Side-chain replacements in a nanobody against a nuclear transport factor 2 family protein

The target was a nuclear transport factor 2 family protein from Lactococcus: MEDAKKIIILYKDLNDWMVSKQTARLGRLFTEEAYLKHMTGYIQPITEWLEQIDSGEIKYFESTEENVKVLEINNHSAKLLGKNQVKAQVWGSMWSGGLQQIYHFVKINDVWRITGSEASSY

The starting nanobody, numbered sequentially along its chain, was: QVQLQESGGGLVQAGGSLRLSCAASERISSFAVMGWFRQAPGREREFLAQIFWKDGATYYAESVKDRTTISRDNAKNTVYLEMNNLNADDTGIYFCAANKKPPLFPNSPFDYWGQGTQVTVSS

In silico complex, binder last:
Amino acid sequence: MEDAKKIIILYKDLNDWMVSKQTARLGRLFTEEAYLKHMTGYIQPITEWLEQIDSGEIKYFESTEENVKVLEINNHSAKLLGKNQVKAQVWGSMWSGGLQQIYHFVKINDVWRITGSEASSY
Amino acid sequence: QVQLQESGGGLVQAGGSLRLSCAASERISSFAVMGWFRQAPGREREFLAQIFWKDGATYYAESVKDRTTISRDNAKNTVYLEMNNLNADDTGIYFCAANKKPPLFPNSPFDYWGQGTQVTVSS
Repeated sequence: MEDAKKIIILYKDLNDWMVSKQTARLGRLFTEEAYLKHMTGYIQPITEWLEQIDSGEIKYFESTEENVKVLEINNHSAKLLGKNQVKAQVWGSMWSGGLQQIYHFVKINDVWRITGSEASSY
Repeated sequence: QVQLQESGGGLVQAGGSLRLSCAASERISSFAVMGWFRQAPGREREFLAQIFWKDGATYYAESVKDRTTISRDNAKNTVYLEMNNLNADDTGIYFCAANKKPPLFPNSPFDYWGQGTQVTVSS
């Protein structure tokens, strides 16, 4: 399978597993030191994010894909732009809107993993 | 009981700068995030900037990011807002705010608020 198709599938799985709370599966998509930079500027370690999904402090109710595009890709790294309409609850507060994500990937032992992301609204 | 107190407001000439201070009744390290908002007459309250305790990361509203700086001084237990190139649209009440939990989305409410300090920009 072409590498660009693999990272697009990974992005789709990521969003499905966020909604279904498959945190073990989510964890395997990321490097150990991975981060998520939220649209508020908060840079969250992946382990904290996964714990908060497990506890229900973060809930993703819906994530509907509008656009996904591979921005850069070579034999070792990739960058993907994803745009999804998201409905979520964090600390009891609801949010719905367009969530744009730039995802950074590395290829380790022939497996693509996410090293971090930066979010904004669209 | 958490108390936030803003200072440094007042009358400023157009083209000038402001520097606001926010003092807290407890260590600022007890908050995950502190920030600044403002409210112009007849307008809704507007987010300006925030700073996260853990890593010092900052986030700015797009409309003001080119002329605004949020910073902290741990020794003085104070968070600051600096804004340059002021104009009449910057007139309003400026609020310090804080939260014990890091917001992930822009509409997250802040739990603690100061009383505000008036900034008036004249020509």

Every structure and binding outcome described here was computed rather than measured.

The first trial made the replacements P103T and L104Q in the binder's CDR3. Per the model, they probably impaired recognition of the target. L104 had nestled among target H38, Y42, I58 and V90. Glutamine gained hydrogen bonds to target T40 and Q52 but left I58 and V90, apparently a poor trade at a hydrophobic site. T103 kept proline's backbone hydrogen bond to target T40 without its packing, so either replacement could have been responsible.

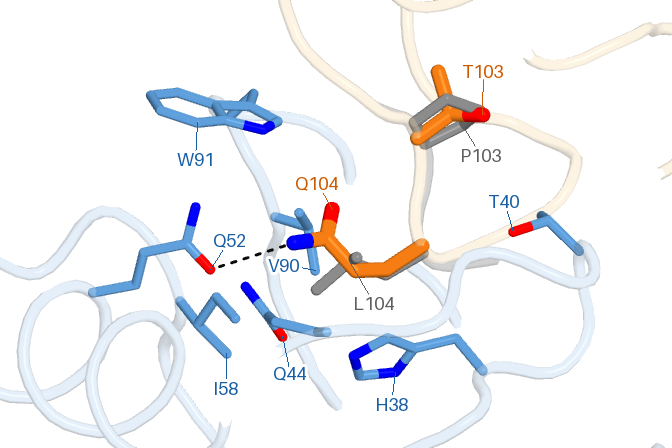
P103T and L104Q, with old side chains gray and new ones orange, beside target H38, T40, Q52, I58 and V90 in blue. Only one of the repeated predictions is pictured each time, with dashes for its possible hydrogen bonds; the text follows the consensus of the predictions, so the two can differ.

The second trial combined K54R in CDR2 with N107R in CDR3. The predicted outcome was improved engagement, and this variant became the parent for further replacements. R54 preserved lysine's salt bridge to target E48 and added a hydrogen bond to target Y42, as a broad guanidinium group can. R107 gave up a hydrogen bond to the target's M94 backbone and only grazed its W95. The contacts pointed to R54, although it was not tested alone.

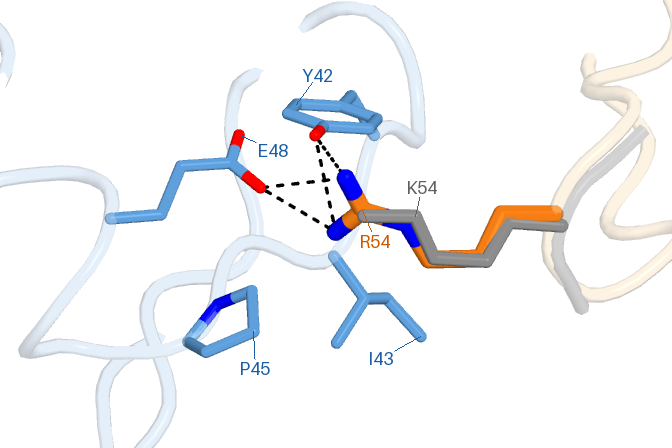
K54R beside target Y42, I43, P45 and E48.

The third trial introduced R54I and F105Y. Of parent and variant, the better predicted binder was by far the parent. Isoleucine, short and uncharged, lost both polar links to target Y42 and E48. Y105 hydrogen-bonded to target S93 but no longer met target A88, suggesting that a hydroxyl sat awkwardly in the ring's largely nonpolar site.

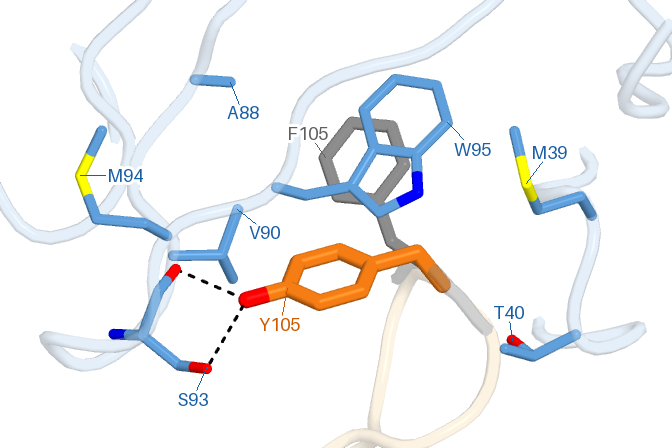
F105Y among target M39, A88, V90, S93 and W95.

The fourth trial made a single CDR2 replacement, A57S. The variant was expected to bind more strongly than the parent and was carried forward. Alanine had brushed target G41; serine also brushed target I43, and binder R54 settled against target P45. Such light contacts did not fully explain the gain.

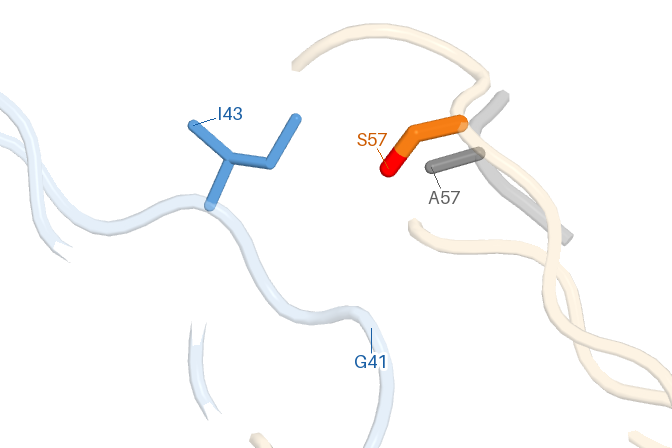
A57S beside target G41 and I43.

The fifth trial tested P103E. According to the model, it probably impaired recognition severely. Glutamate retained the backbone hydrogen bond to target T40 but lost the packing there, just as threonine had. Proline presumably offered both a snug surface and a restraint on the loop that a flexible, charged side chain could not supply.

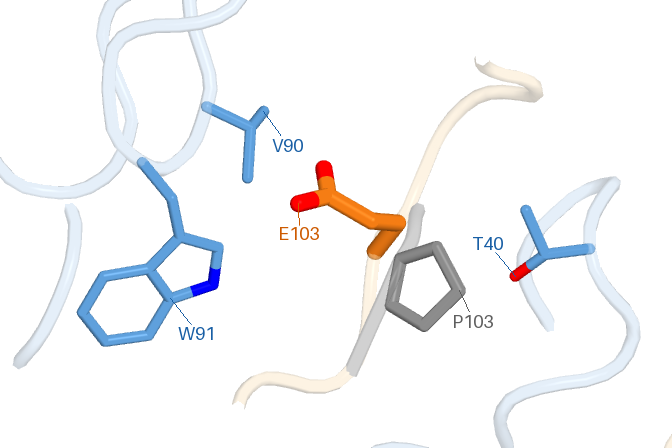
P103E near target T40, V90 and W91.

The sixth trial paired F52Y with L104T. The computed result was a large loss of engagement. In the parent, F52 in CDR2 lay across target T40, G41 and Y42, while L104 reached target I58 and V90. Both replacements put hydroxyls into packed positions, but the variant could not be placed reliably, so its contacts were unknown.

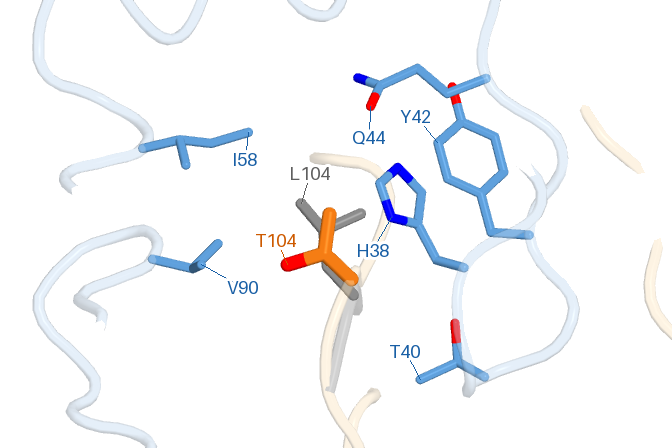
L104T with target H38, Y42, I58 and V90.

The seventh trial brought in D55L and P106D. Between this variant and the parent, the stronger predicted binder was the variant, which became the new parent. D55 had scarcely reached target I43, whereas leucine packed against it, a natural match of aliphatic side chains. D106 stayed against target M39 but lost proline's contact with target W95. Binder S57 now hydrogen-bonded to the backbone of target G41. Meanwhile, binder R54 lost its hydrogen bond to target Y42 and its salt bridge to target E48, so neither appeared indispensable.

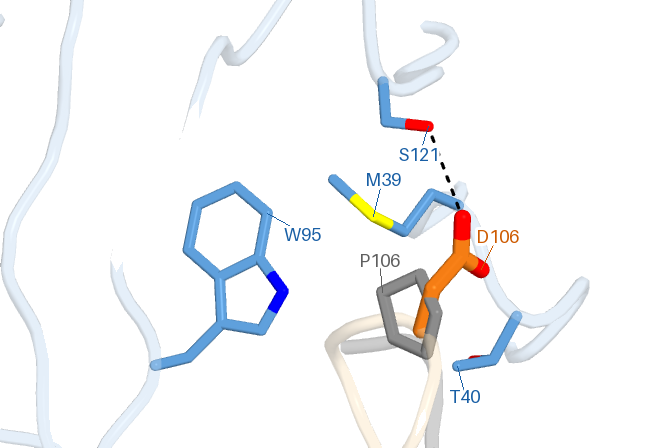
P106D near target M39, T40, W95 and S121.

The eighth trial combined F52S and F105Y. This variant was expected to bind far more weakly than the parent, and no dependable complex emerged. Serine removed the ring that had covered target T40 through Y42, while tyrosine again added polarity to the ring facing target A88 and V90. Either could have spoiled the fit.

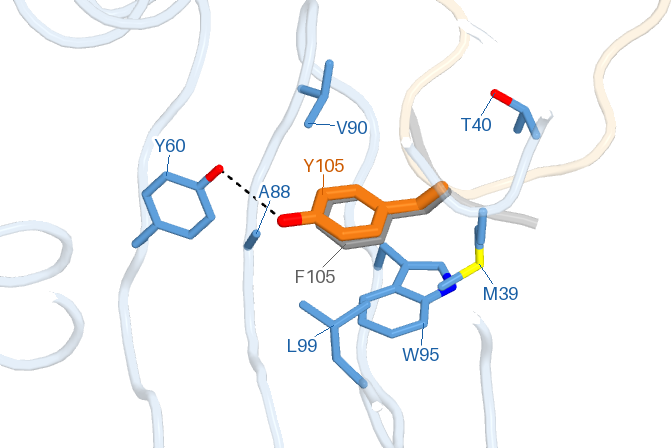
F105Y with target M39, Y60, A88, V90 and W95.

The ninth trial made R54A and P102A. In the model, the pair probably weakened recognition greatly. R54 had lain along target Y42 and P45 and hydrogen-bonded to the target's I43 backbone; alanine held no lasting contact. A102 still touched target Y42 but lost both the packing and the backbone hydrogen bond to target W91. Each loop thus gave up a foothold.

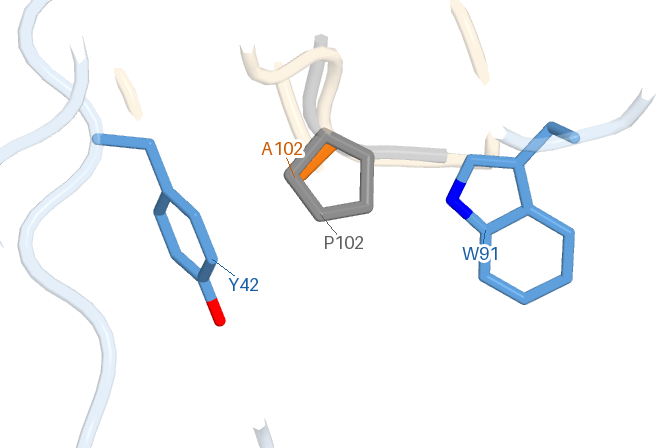
P102A beside target Y42 and W91.

The tenth trial joined S57V with L104Q. The predicted effect on engagement was a large loss. Valine, lacking a hydroxyl, forfeited the hydrogen bond to target G41. Q104 kept target H38 and V90 but left Y42 and I58. The nanobody shifted, pulling its Q50 and F52 away from target T40, and new main-chain hydrogen bonds to target M39 and T40 evidently did not compensate.

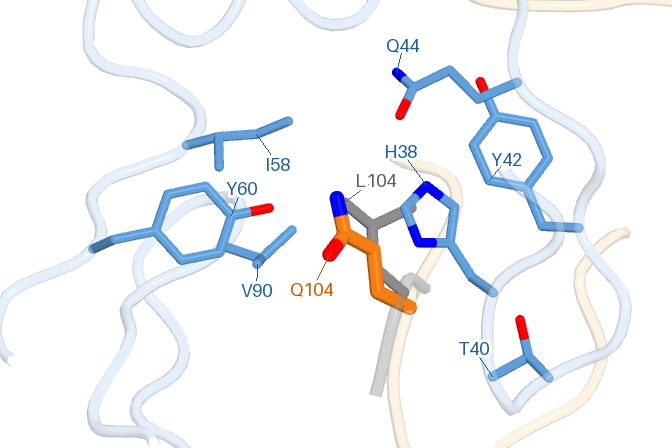
L104Q among target H38, Y42, I58 and V90.

The eleventh trial tested Y59D alone, in CDR2. Of the two designs, the parent was modelled as much the better binder. Both tyrosine and aspartate rested on target T40, and binder L104 even gained main-chain hydrogen bonds, so the contacts did not explain the result. One possibility was the cost of partly burying a carboxylate where an aromatic ring had been.

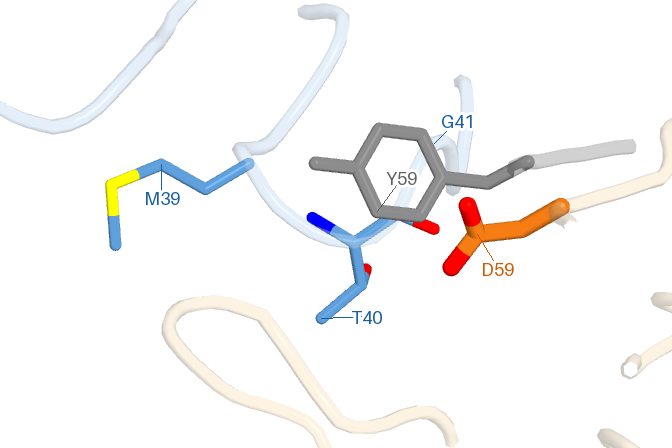
Y59D beside target M39, T40 and G41.

The twelfth trial introduced R54Q and L104A. Binding was predicted to be far weaker than the parent's, and the variant's position on the target was uncertain. Alanine was presumably too short to span target H38, Y42, I58 and V90 as leucine had, while glutamine offered less reach than arginine along target Y42 and P45.

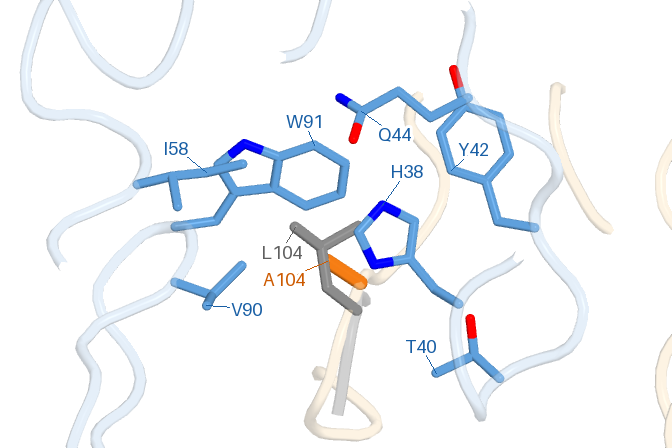
L104A with target H38, Y42, I58 and V90.

The thirteenth trial paired F52I with D106N. Per the model, these probably damaged recognition badly, and there was no trustworthy arrangement to inspect. Isoleucine put a branched side chain in place of the flat ring over target G41, and asparagine removed a charge beside target M39. The change of shape seemed the likelier cause, but the two were not separated.

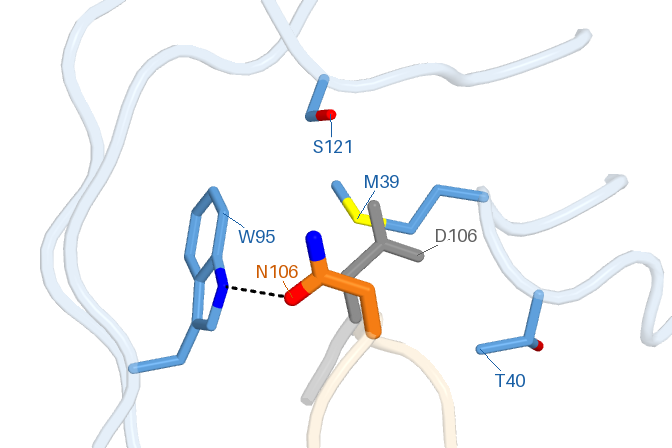
D106N near target M39, T40, W95 and S121.

The fourteenth trial altered two CDR3 neighbors, with L104R and F105I. The computed outcome was a steep fall in engagement, without a well-defined binding mode. Arginine would have brought a charge toward target I58 and V90, and isoleucine would have offered less surface than phenylalanine to target M39 and W95.

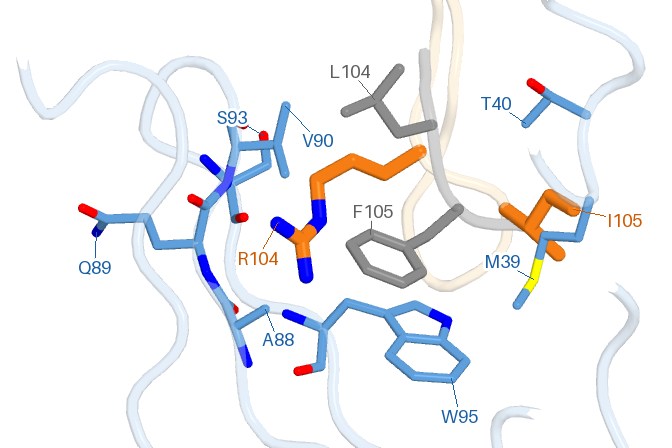
L104R and F105I, with the variant laid onto the parent's pose, near target M39, A88, V90 and W95.

The fifteenth trial made S57A and P103L. Of parent and variant, the predictions strongly preferred the parent. A57 lost the hydrogen bond to target G41, and binder L55 came off target I43. L103 kept only the backbone hydrogen bond to target T40, like threonine and glutamate before it, suggesting that hydrophobicity could not substitute for proline's shape.

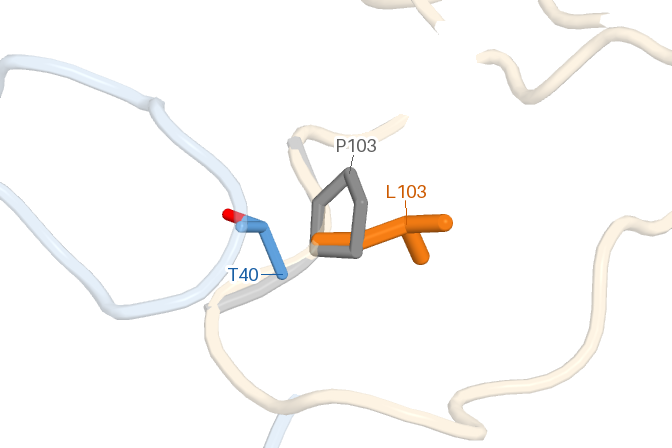
P103L beside target T40.

The sixteenth trial combined R54K and K101G. The variant was expected to bind much more weakly than the parent. K54 abandoned arginine's site at target Y42, I43 and P45 for a salt bridge with target E57, while G101 merely skimmed target W91, against which lysine had packed. The nanobody moved, making some new contacts but losing those of its Q50 and F52 with target T40. The new salt bridge apparently could not offset the disturbed fit.

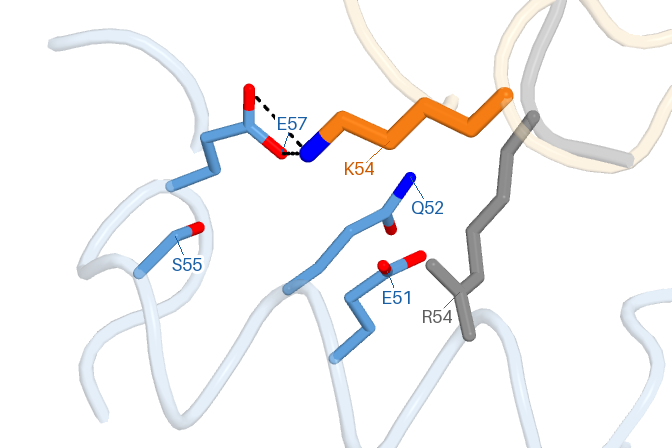
R54K, with the parent laid onto the new pose, near target E51, Q52, S55 and E57.

The best design overall came from the seventh trial and carried K54R, D55L, A57S, P106D and N107R. It had a confidently modelled interface and was predicted to bind far better than the starting nanobody.

Its sequence was: QVQLQESGGGLVQAGGSLRLSCAASERISSFAVMGWFRQAPGREREFLAQIFWRLGSTYYAESVKDRTTISRDNAKNTVYLEMNNLNADDTGIYFCAANKKPPLFDRSPFDYWGQGTQVTVSS

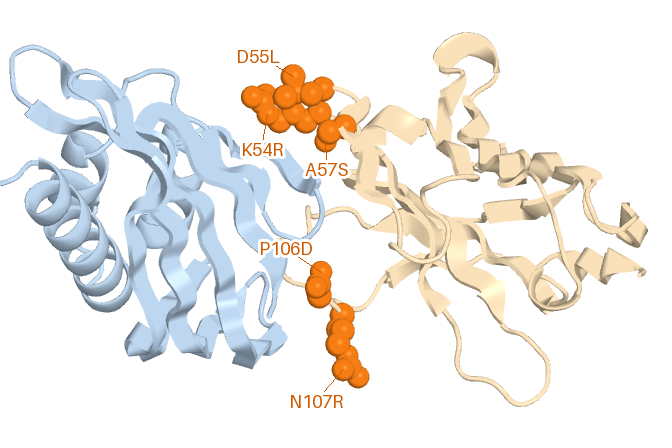
The final complex, with the target pale blue, the binder pale orange and side chains that differ from the start as orange spheres.

The predictions favored a binder that gripped the target's H38 to P45 stretch with both CDR2 and CDR3. In CDR3, that meant prolines at 102 and 103 against target W91 and T40, leucine at 104 reaching target I58 and V90, and phenylalanine at 105 among target M39, A88 and W95. In CDR2, it meant phenylalanine at 52, a long arginine at 54, a hydrophobic residue at 55 against target I43, a small hydroxyl at 57 and tyrosine at 59, with binder Q50 hydrogen-bonding to the target's T40 backbone. Only positions 57, 59 and 103 were tested singly, so the other preferences rested on paired replacements and contacts. The predictions disfavored removing the prolines at 102 and 103, shrinking or adding polarity to binder F52, Y59, L104 and F105, and trading their close packing for extra hydrogen bonds or salt bridges.